The target is a helix-turn-helix transcriptional regulator from Chryseobacterium.

Target sequence: MIIGSRIKEAREAINLSQKDLAEKLGMDPSQFSKIERGKLMPTLLQAIELGKILSKSLDWLVSTVESDQKPEMISGDHYKEQYEWAKQNIELLHTIQELKDKIHLLETENTNLQNKRYSETVSYSMVAEPEPELSKKKK

Starting minibinder: MSMLERAKILYEKRMAHPKVSEDNKEQFREYYEAVKQGESPEGQIQYSNLQFNYYVLVKESLQ

Folding the sequences together gives this model.
């Protein structure tokens, strides 16, 4: 698998060890070593994350020879259609993951802001405390 | 063609490829089994892994 050798090339160019890069991906270094040796394929999300870390496009990672041309062996309509469809879905899934990360960040921020407003509102209303006993959370 | 029918085609083509490692066959099998469980978000994610593997295969088929 050429993708493994491309990953190794880009990783070594920035002096990053296999262990360090595997940790950034949240995967076992021995499994990452298999990816570089062409024994495993990265998942789509792992490949996208590798591109971010290594500052390489997905197309660069999967390229066979410094060529950016489409594969010349694709001559049938169904191969070309499947290739373009897969490429579009890869791009969509990358966007979906970025939006999920953004949503999670915004939800955390919104929760923090709502807790702040609730605390301030309870203080102003001066009502009997609706607060249950929360002492157990101190462990 | 449905996502499942497309996934079956990709799966069969990948398993028939003569130079697939056993580790990669197992990865691809896991992806396909997840797609078979339906139209869930998890199934769609694993379908993207099938598509990506096929995309890499096409790019490398230049030999």
């Amino acid at each position: 698998m050429i993708i493994g050798s491309r990953i190794k090339e880009a990783r070594e160019a920035i002096n990053l060890s296999q262990k360090d890069l595997a940790e950034k991906l949240g995967m076992d270094p021995s499994q990452f070593s298999k990816i570089e040796r062409g024994k495993l394929m990265p998942t789509l999300l792992q490949a996208i994350e590798l591109g971010k870390i290594l500052s390489k496009s997905l197309d660069w990672l999967v390229s066979t020879v410094e060529s950016d041309q489409k594969p010349e062996m694709i001559s049938g309509d169904h191969y070309k259609e499947q290739y373009e469809w897969a490429k579009q879905n890869i791009e969509l899934l990358h966007t979906i993951q970025e939006l999920k990360d953004k949503i999670h960040l915004l939800e955390t921020e919104n929760t923090n802001l709502q807790n702040k407003r609730y605390s301030e509102t309870v203080s102003y209303s001066m009502v009997a405390e609706p607060e249950p006993e929360l002492s157990k959370k101190k462990k | 063609m449905s996502m499942l029918e497309r996934a079956k085609i990709l799966y069969e083509k990948r398993m028939a490829h003569p130079k697939v490692s056993e580790d990669n066959k197992e990865q691809f099998r896991e992806y396909y089994e997840a797609v078979k469980q339906g139209e869930s978000p998890e199934g769609q994610i694993q379908y993207s892994n099938l598509q990506f593997n096929y995309y890499v295969l096409v790019k490398e088929s230049l030999q």

Every structure and binding outcome described here is computed, not measured.

## Design 1

Q: The template, meaning the best binder so far, is initially the starting sequence. How does N24W+F52D compare?

A: It is far less likely to bind, by the model, and is not kept. Binder N24 only grazes the target, but F52, on helix 3, nestles among target I3, M41, T43, L44, A47, L58 and V62. The variant has no reliable placement, plausibly because charged aspartate suits this largely hydrophobic patch poorly.

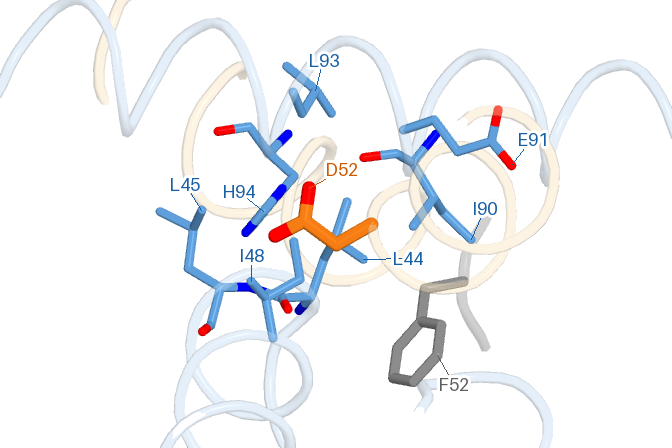
F52D overlaid on the template's pose near target L44, I48 and I90, with the old side chain gray, the new one orange and target residues blue. Only one of the repeated predictions is pictured each time, with dashes for its possible hydrogen bonds; some don't hold up in repeat predictions, and the text doesn't count them.

## Design 2

Q: What does Y47N+N53Y do in helix 3?

A: The pair is predicted to be very damaging. Binder Y47 rests against target W85, and N53 against target M41. Losing one ring and crowding in another could each explain why no convincing complex emerges.

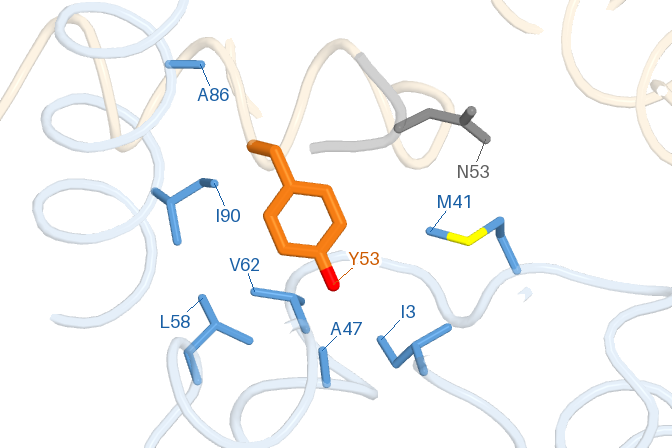
N53Y superimposed on the template's pose, with target M41, A47 and L58.

## Design 3

Q: How does Y31M+F52D fare?

A: The modelled interface deteriorates sharply, leaving no dependable pose. Binder Y31, on helix 2, merely brushes target M41 and T43. Suspicion falls again on replacing the hydrophobic F52 ring, although that mutation is never tested alone.

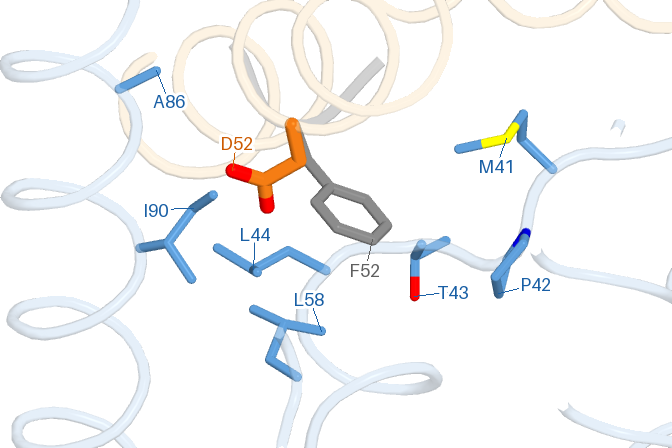
F52D overlaid on the template's pose beside target M41, T43 and L44.

## Design 4

Q: What follows from Q27D+Y54R?

A: Binding is predicted to weaken greatly, and the pose becomes uncertain. On binder helix 2, Q27 touches target L40 and hydrogen-bonds to the target's M41 backbone, while binder Y54 has no lasting contact. Aspartate is shorter and cannot donate that bond, which may explain the loss.

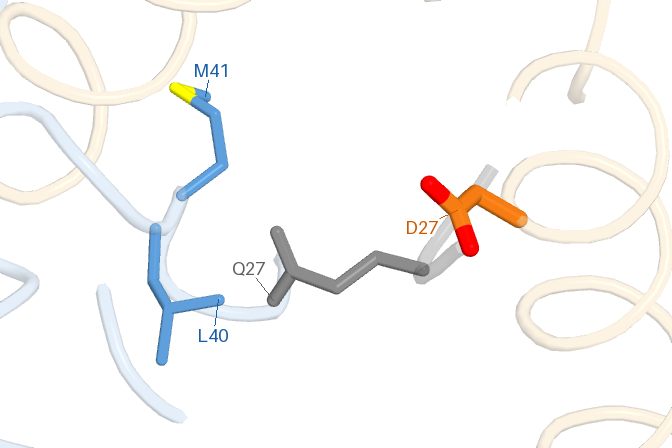
Q27D placed on the template's pose next to target L40 and M41.

## Design 5

Q: What is the effect of R6L+D23S?

A: The model finds binding much less likely and settles on no clear arrangement. R6, on binder helix 1, makes no steady target contact. D23, on helix 2, forms a salt bridge with target K34 and touches L40, and neutral serine cannot preserve that charge pairing.

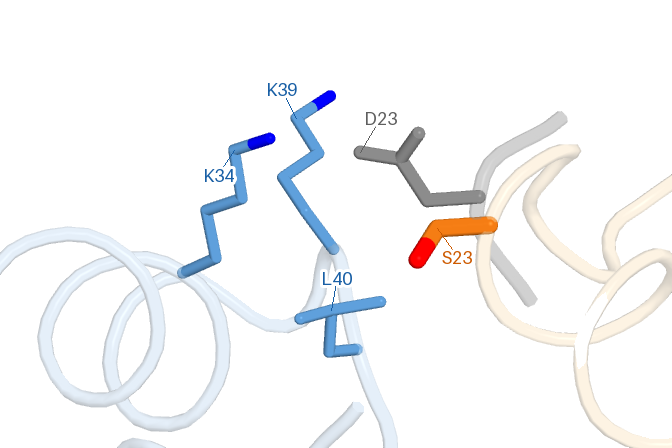
D23S overlaid on the template's pose near target K34, K39 and L40.

## Design 6

Q: How does helix 3 respond to I45L+L62Y?

A: The variant is predicted to bind far more weakly, with no trustworthy pose. Binder I45 has no consistent partner in the template, and L62 lies against target E72 and M73. Tyrosine may be too bulky there, but the contacts do not settle the cause.

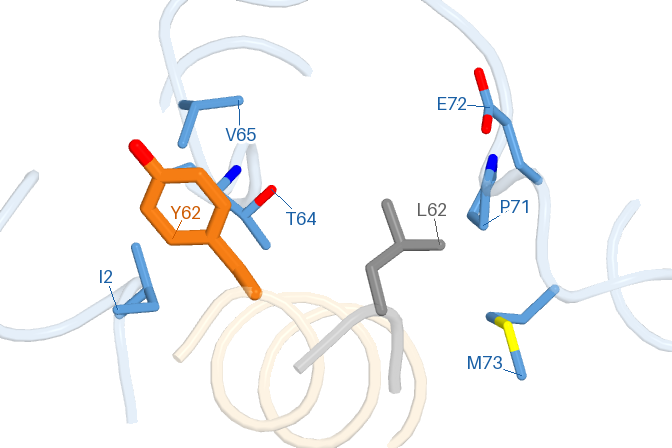
L62Y superimposed on the template's pose beside target E72 and M73.

## Design 7

Q: What happens with N53H+L62Q?

A: The modelled interface improves greatly, and this becomes the template. Binder H53 keeps the contact with target M41 and adds a hydrogen bond to the P42 backbone, a natural role for a histidine NH. Binder Q62 retains target M73 but leaves E72.

Binder Q51, F52 and Y55 also gain target Q82, Y83 and K80, respectively, while F52 loses I3. Helix 3 seems better seated, though neither mutation can be credited alone.

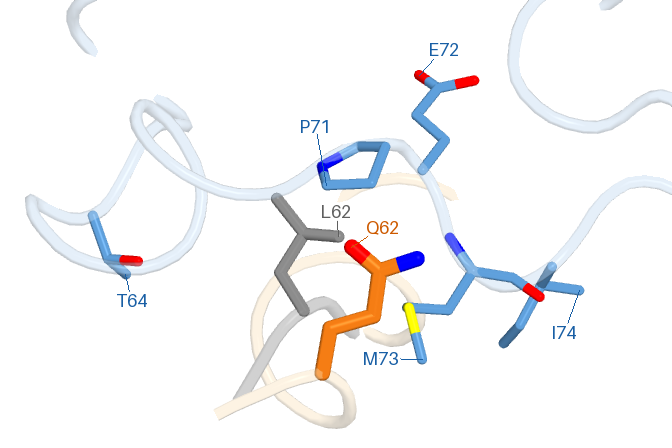
L62Q with target E72, M73 and I74.

## Design 8

Q: Where does Q44L+Q62F lead?

A: It is predicted to weaken binding substantially. Binder Q44 meets target L93 in the template, whereas L44 only skims W85, and F62 loses target M73. The binder shifts, bringing helix 1 against target H78, Q82 and W85 but breaking hydrogen bonds to the target's K39 and M41 backbone. The extra hydrophobic contacts apparently do not compensate.

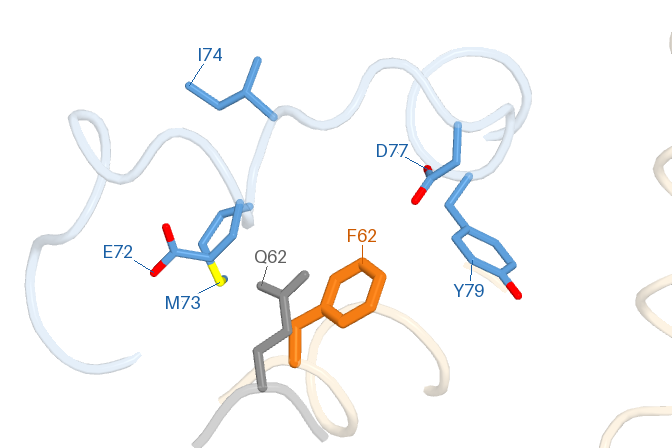
Q62F near target M73, I74 and Y79.

## Design 9

Q: What is the outcome of Q44K+H53N?

A: This design is far less likely to bind, by the model, and cannot be placed reliably. Lysine brings a charge to where binder Q44 meets hydrophobic target L93. Asparagine replaces the histidine that bonds to the target's P42 backbone. This comparison cannot separate their effects.

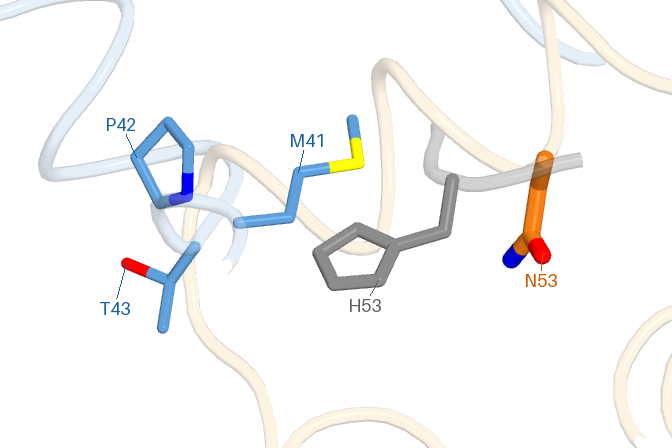
H53N overlaid on the template's pose with target M41, P42 and T43.

## Design 10

Q: How does Q51E+Q63R compare with the template?

A: The modelled interface deteriorates markedly. Binder position 51, on helix 3, trades target Q82 and A86 for Y79, while terminal R63 keeps target T64 and adds I2. The pose moves, and binder F52, Y54 and Y55 lose target Y83, Y79 and K80, respectively. Gaining a salt bridge from binder D23 to target K34 seems insufficient to offset this.

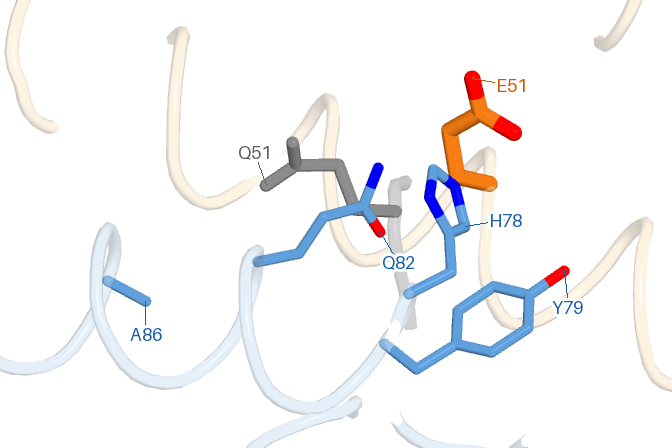
Q51E beside target Y79, Q82 and A86.

## Design 11

Q: What results from F52Q+K59Y?

A: These mutations are predicted to be severely damaging, leaving no credible pose. Binder K59 only grazes the target, whereas F52 sits among target residues including M41, L44, L58, V62 and Y83. Glutamine fares poorly, as aspartate does, suggesting a need for hydrophobic bulk beyond simple neutrality.

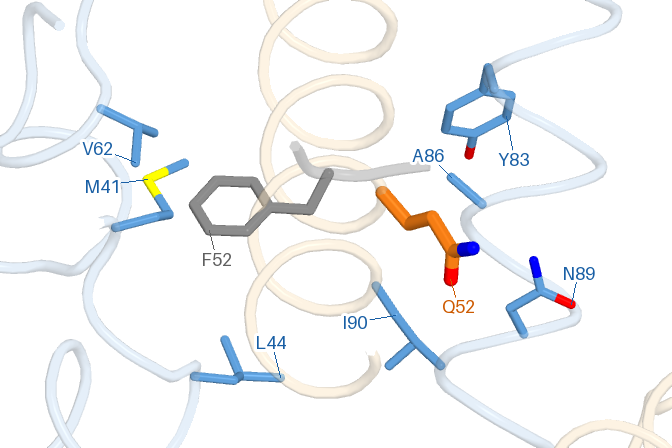
F52Q with target M41, L44, V62 and Y83.

## Design 12

Q: What does E42D+Q51K change?

A: Predicted binding becomes much weaker. The backbone hydrogen bond from binder position 42 to target Q97 disappears, and K51 loses target A86 and scarcely reaches Q82. As the binder shifts, its F52 loses target M41 and V62. Either charge at position 51 accompanies a displaced pose, hinting that neutral glutamine fits better.

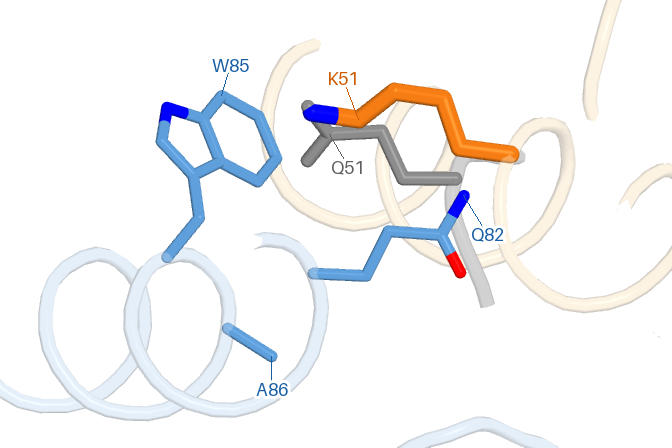
Q51K near target Q82, W85 and A86.

## Design 13

Q: How does K13H+N49Q perform?

A: Binding becomes far less likely, by the model, with no well-defined complex. K13, on binder helix 1, forms a salt bridge with target D77 and a hydrogen bond with Y79. Binder N49 touches target T43 and bonds to the L44 backbone. Shorter, mostly neutral histidine and longer glutamine could each spoil these pairings.

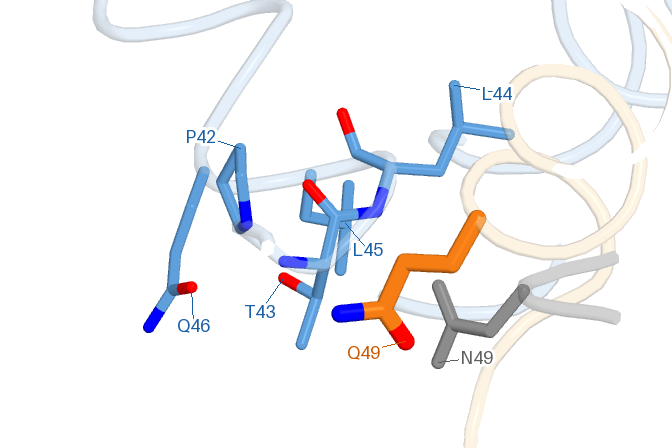
N49Q superimposed on the template's pose near target T43 and L44.

## Design 14

Q: What comes of R14M+H53N?

A: The pair is predicted to be advantageous and enters the template. R14, on binder helix 1, only brushes target M1 and M41, and M14 has no steady contact. Binder N53 keeps both target M41 and the P42 backbone bond, which points to Q44K as the likelier problem in design 9.

Binder N24 gains a bond to the target's K39 backbone and F28 meets target M41, while binder F52 exchanges target M41 and V62 for P42. Removing a charge near hydrophobic residues may help, but the cause is not isolated.

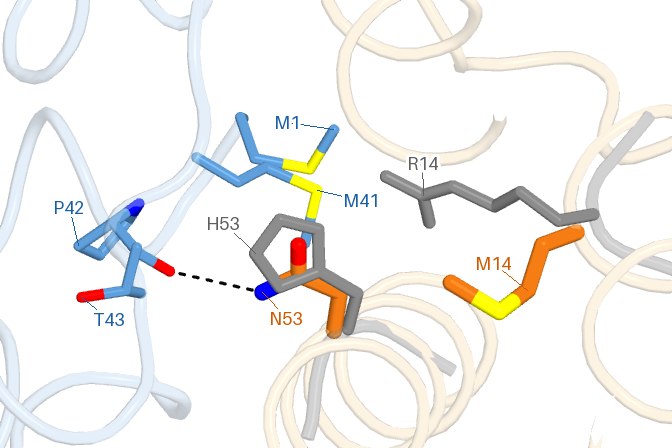
H53N and R14M with target M1, M41, P42 and T43.

## Design 15

Q: What is the effect of S21Y+F28H?

A: The variant is predicted to bind much more weakly, and its placement is unresolved. Binder S21, in a loop, hydrogen-bonds to the target's K39 backbone, and F28, on helix 2, leans on target M41. Tyrosine may not fit serine's space, and histidine offers methionine a more polar partner.

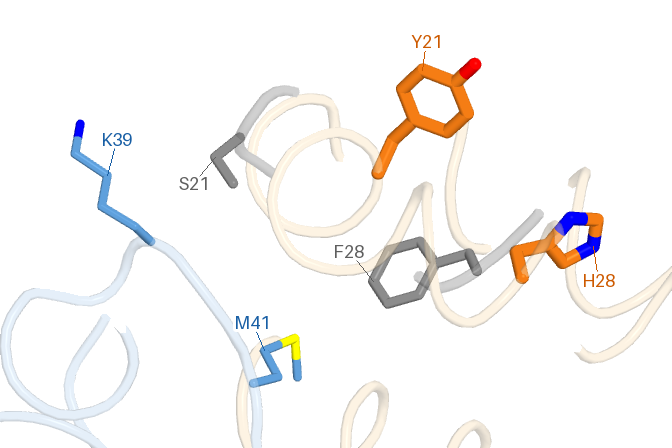
S21Y and F28H overlaid on the template's pose beside target K39 and M41.

## Design 16

Q: How does P41I+N53H fare?

A: It is predicted to strengthen binding, and both mutations are kept. Early in binder helix 3, I41 retains proline's contact with target I96 and swaps K100 for Q97. Binder H53 makes the same contacts as asparagine, while F52 regains target V62 and loses P42, and binder N24 loses its K39 bond. Isoleucine's nonpolar branches may suit target I96, though its contribution is not isolated.

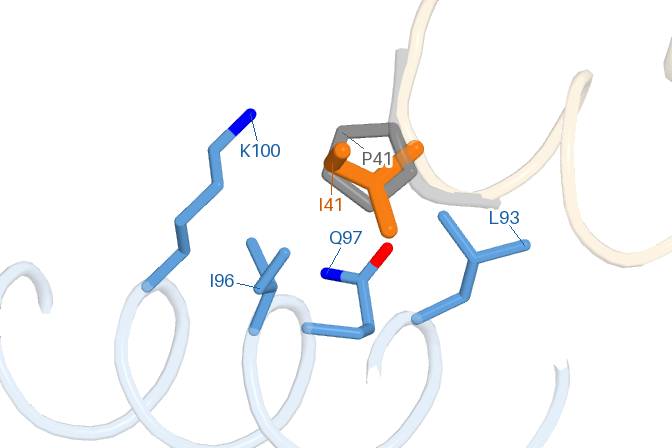
P41I with target L93, I96, Q97 and K100.

## What the target wants

The best design overall carries R14M+P41I+N53H+L62Q and, by the model, is far more likely to bind than the starting binder.

Final minibinder: MSMLERAKILYEKMMAHPKVSEDNKEQFREYYEAVKQGESIEGQIQYSNLQFHYYVLVKESQQ

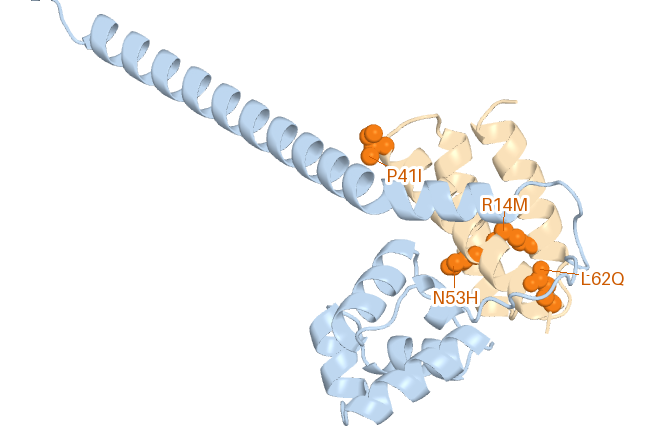
The final complex, with the target pale blue, the binder pale orange and side chains that differ from the start as orange spheres.

The predictions favor an interface carried by binder helix 3, centered on a hydrophobic ring at position 52 against target L44, A47, L58, V62 and Y83. Binder Y55 adds aromatic contact with target Y79 and Y83, I41 and I45 cover the target helix from I90 to Q97, and F28 meets target M41.

Around this core, they favor hydrogen bonds to the target backbone, from binder S21 to K39, Q27 to M41, N49 to L44, and histidine or asparagine at 53 to P42. Neutral glutamine appears to suit binder positions 44, 51 and 62.

The predictions disfavor polar replacements for binder F52, charges at 44 or 51, aromatic rings at 62, tyrosine at 21 or 53, and resizing Q27 or N49. Because mutations come in pairs, each preference remains an inference.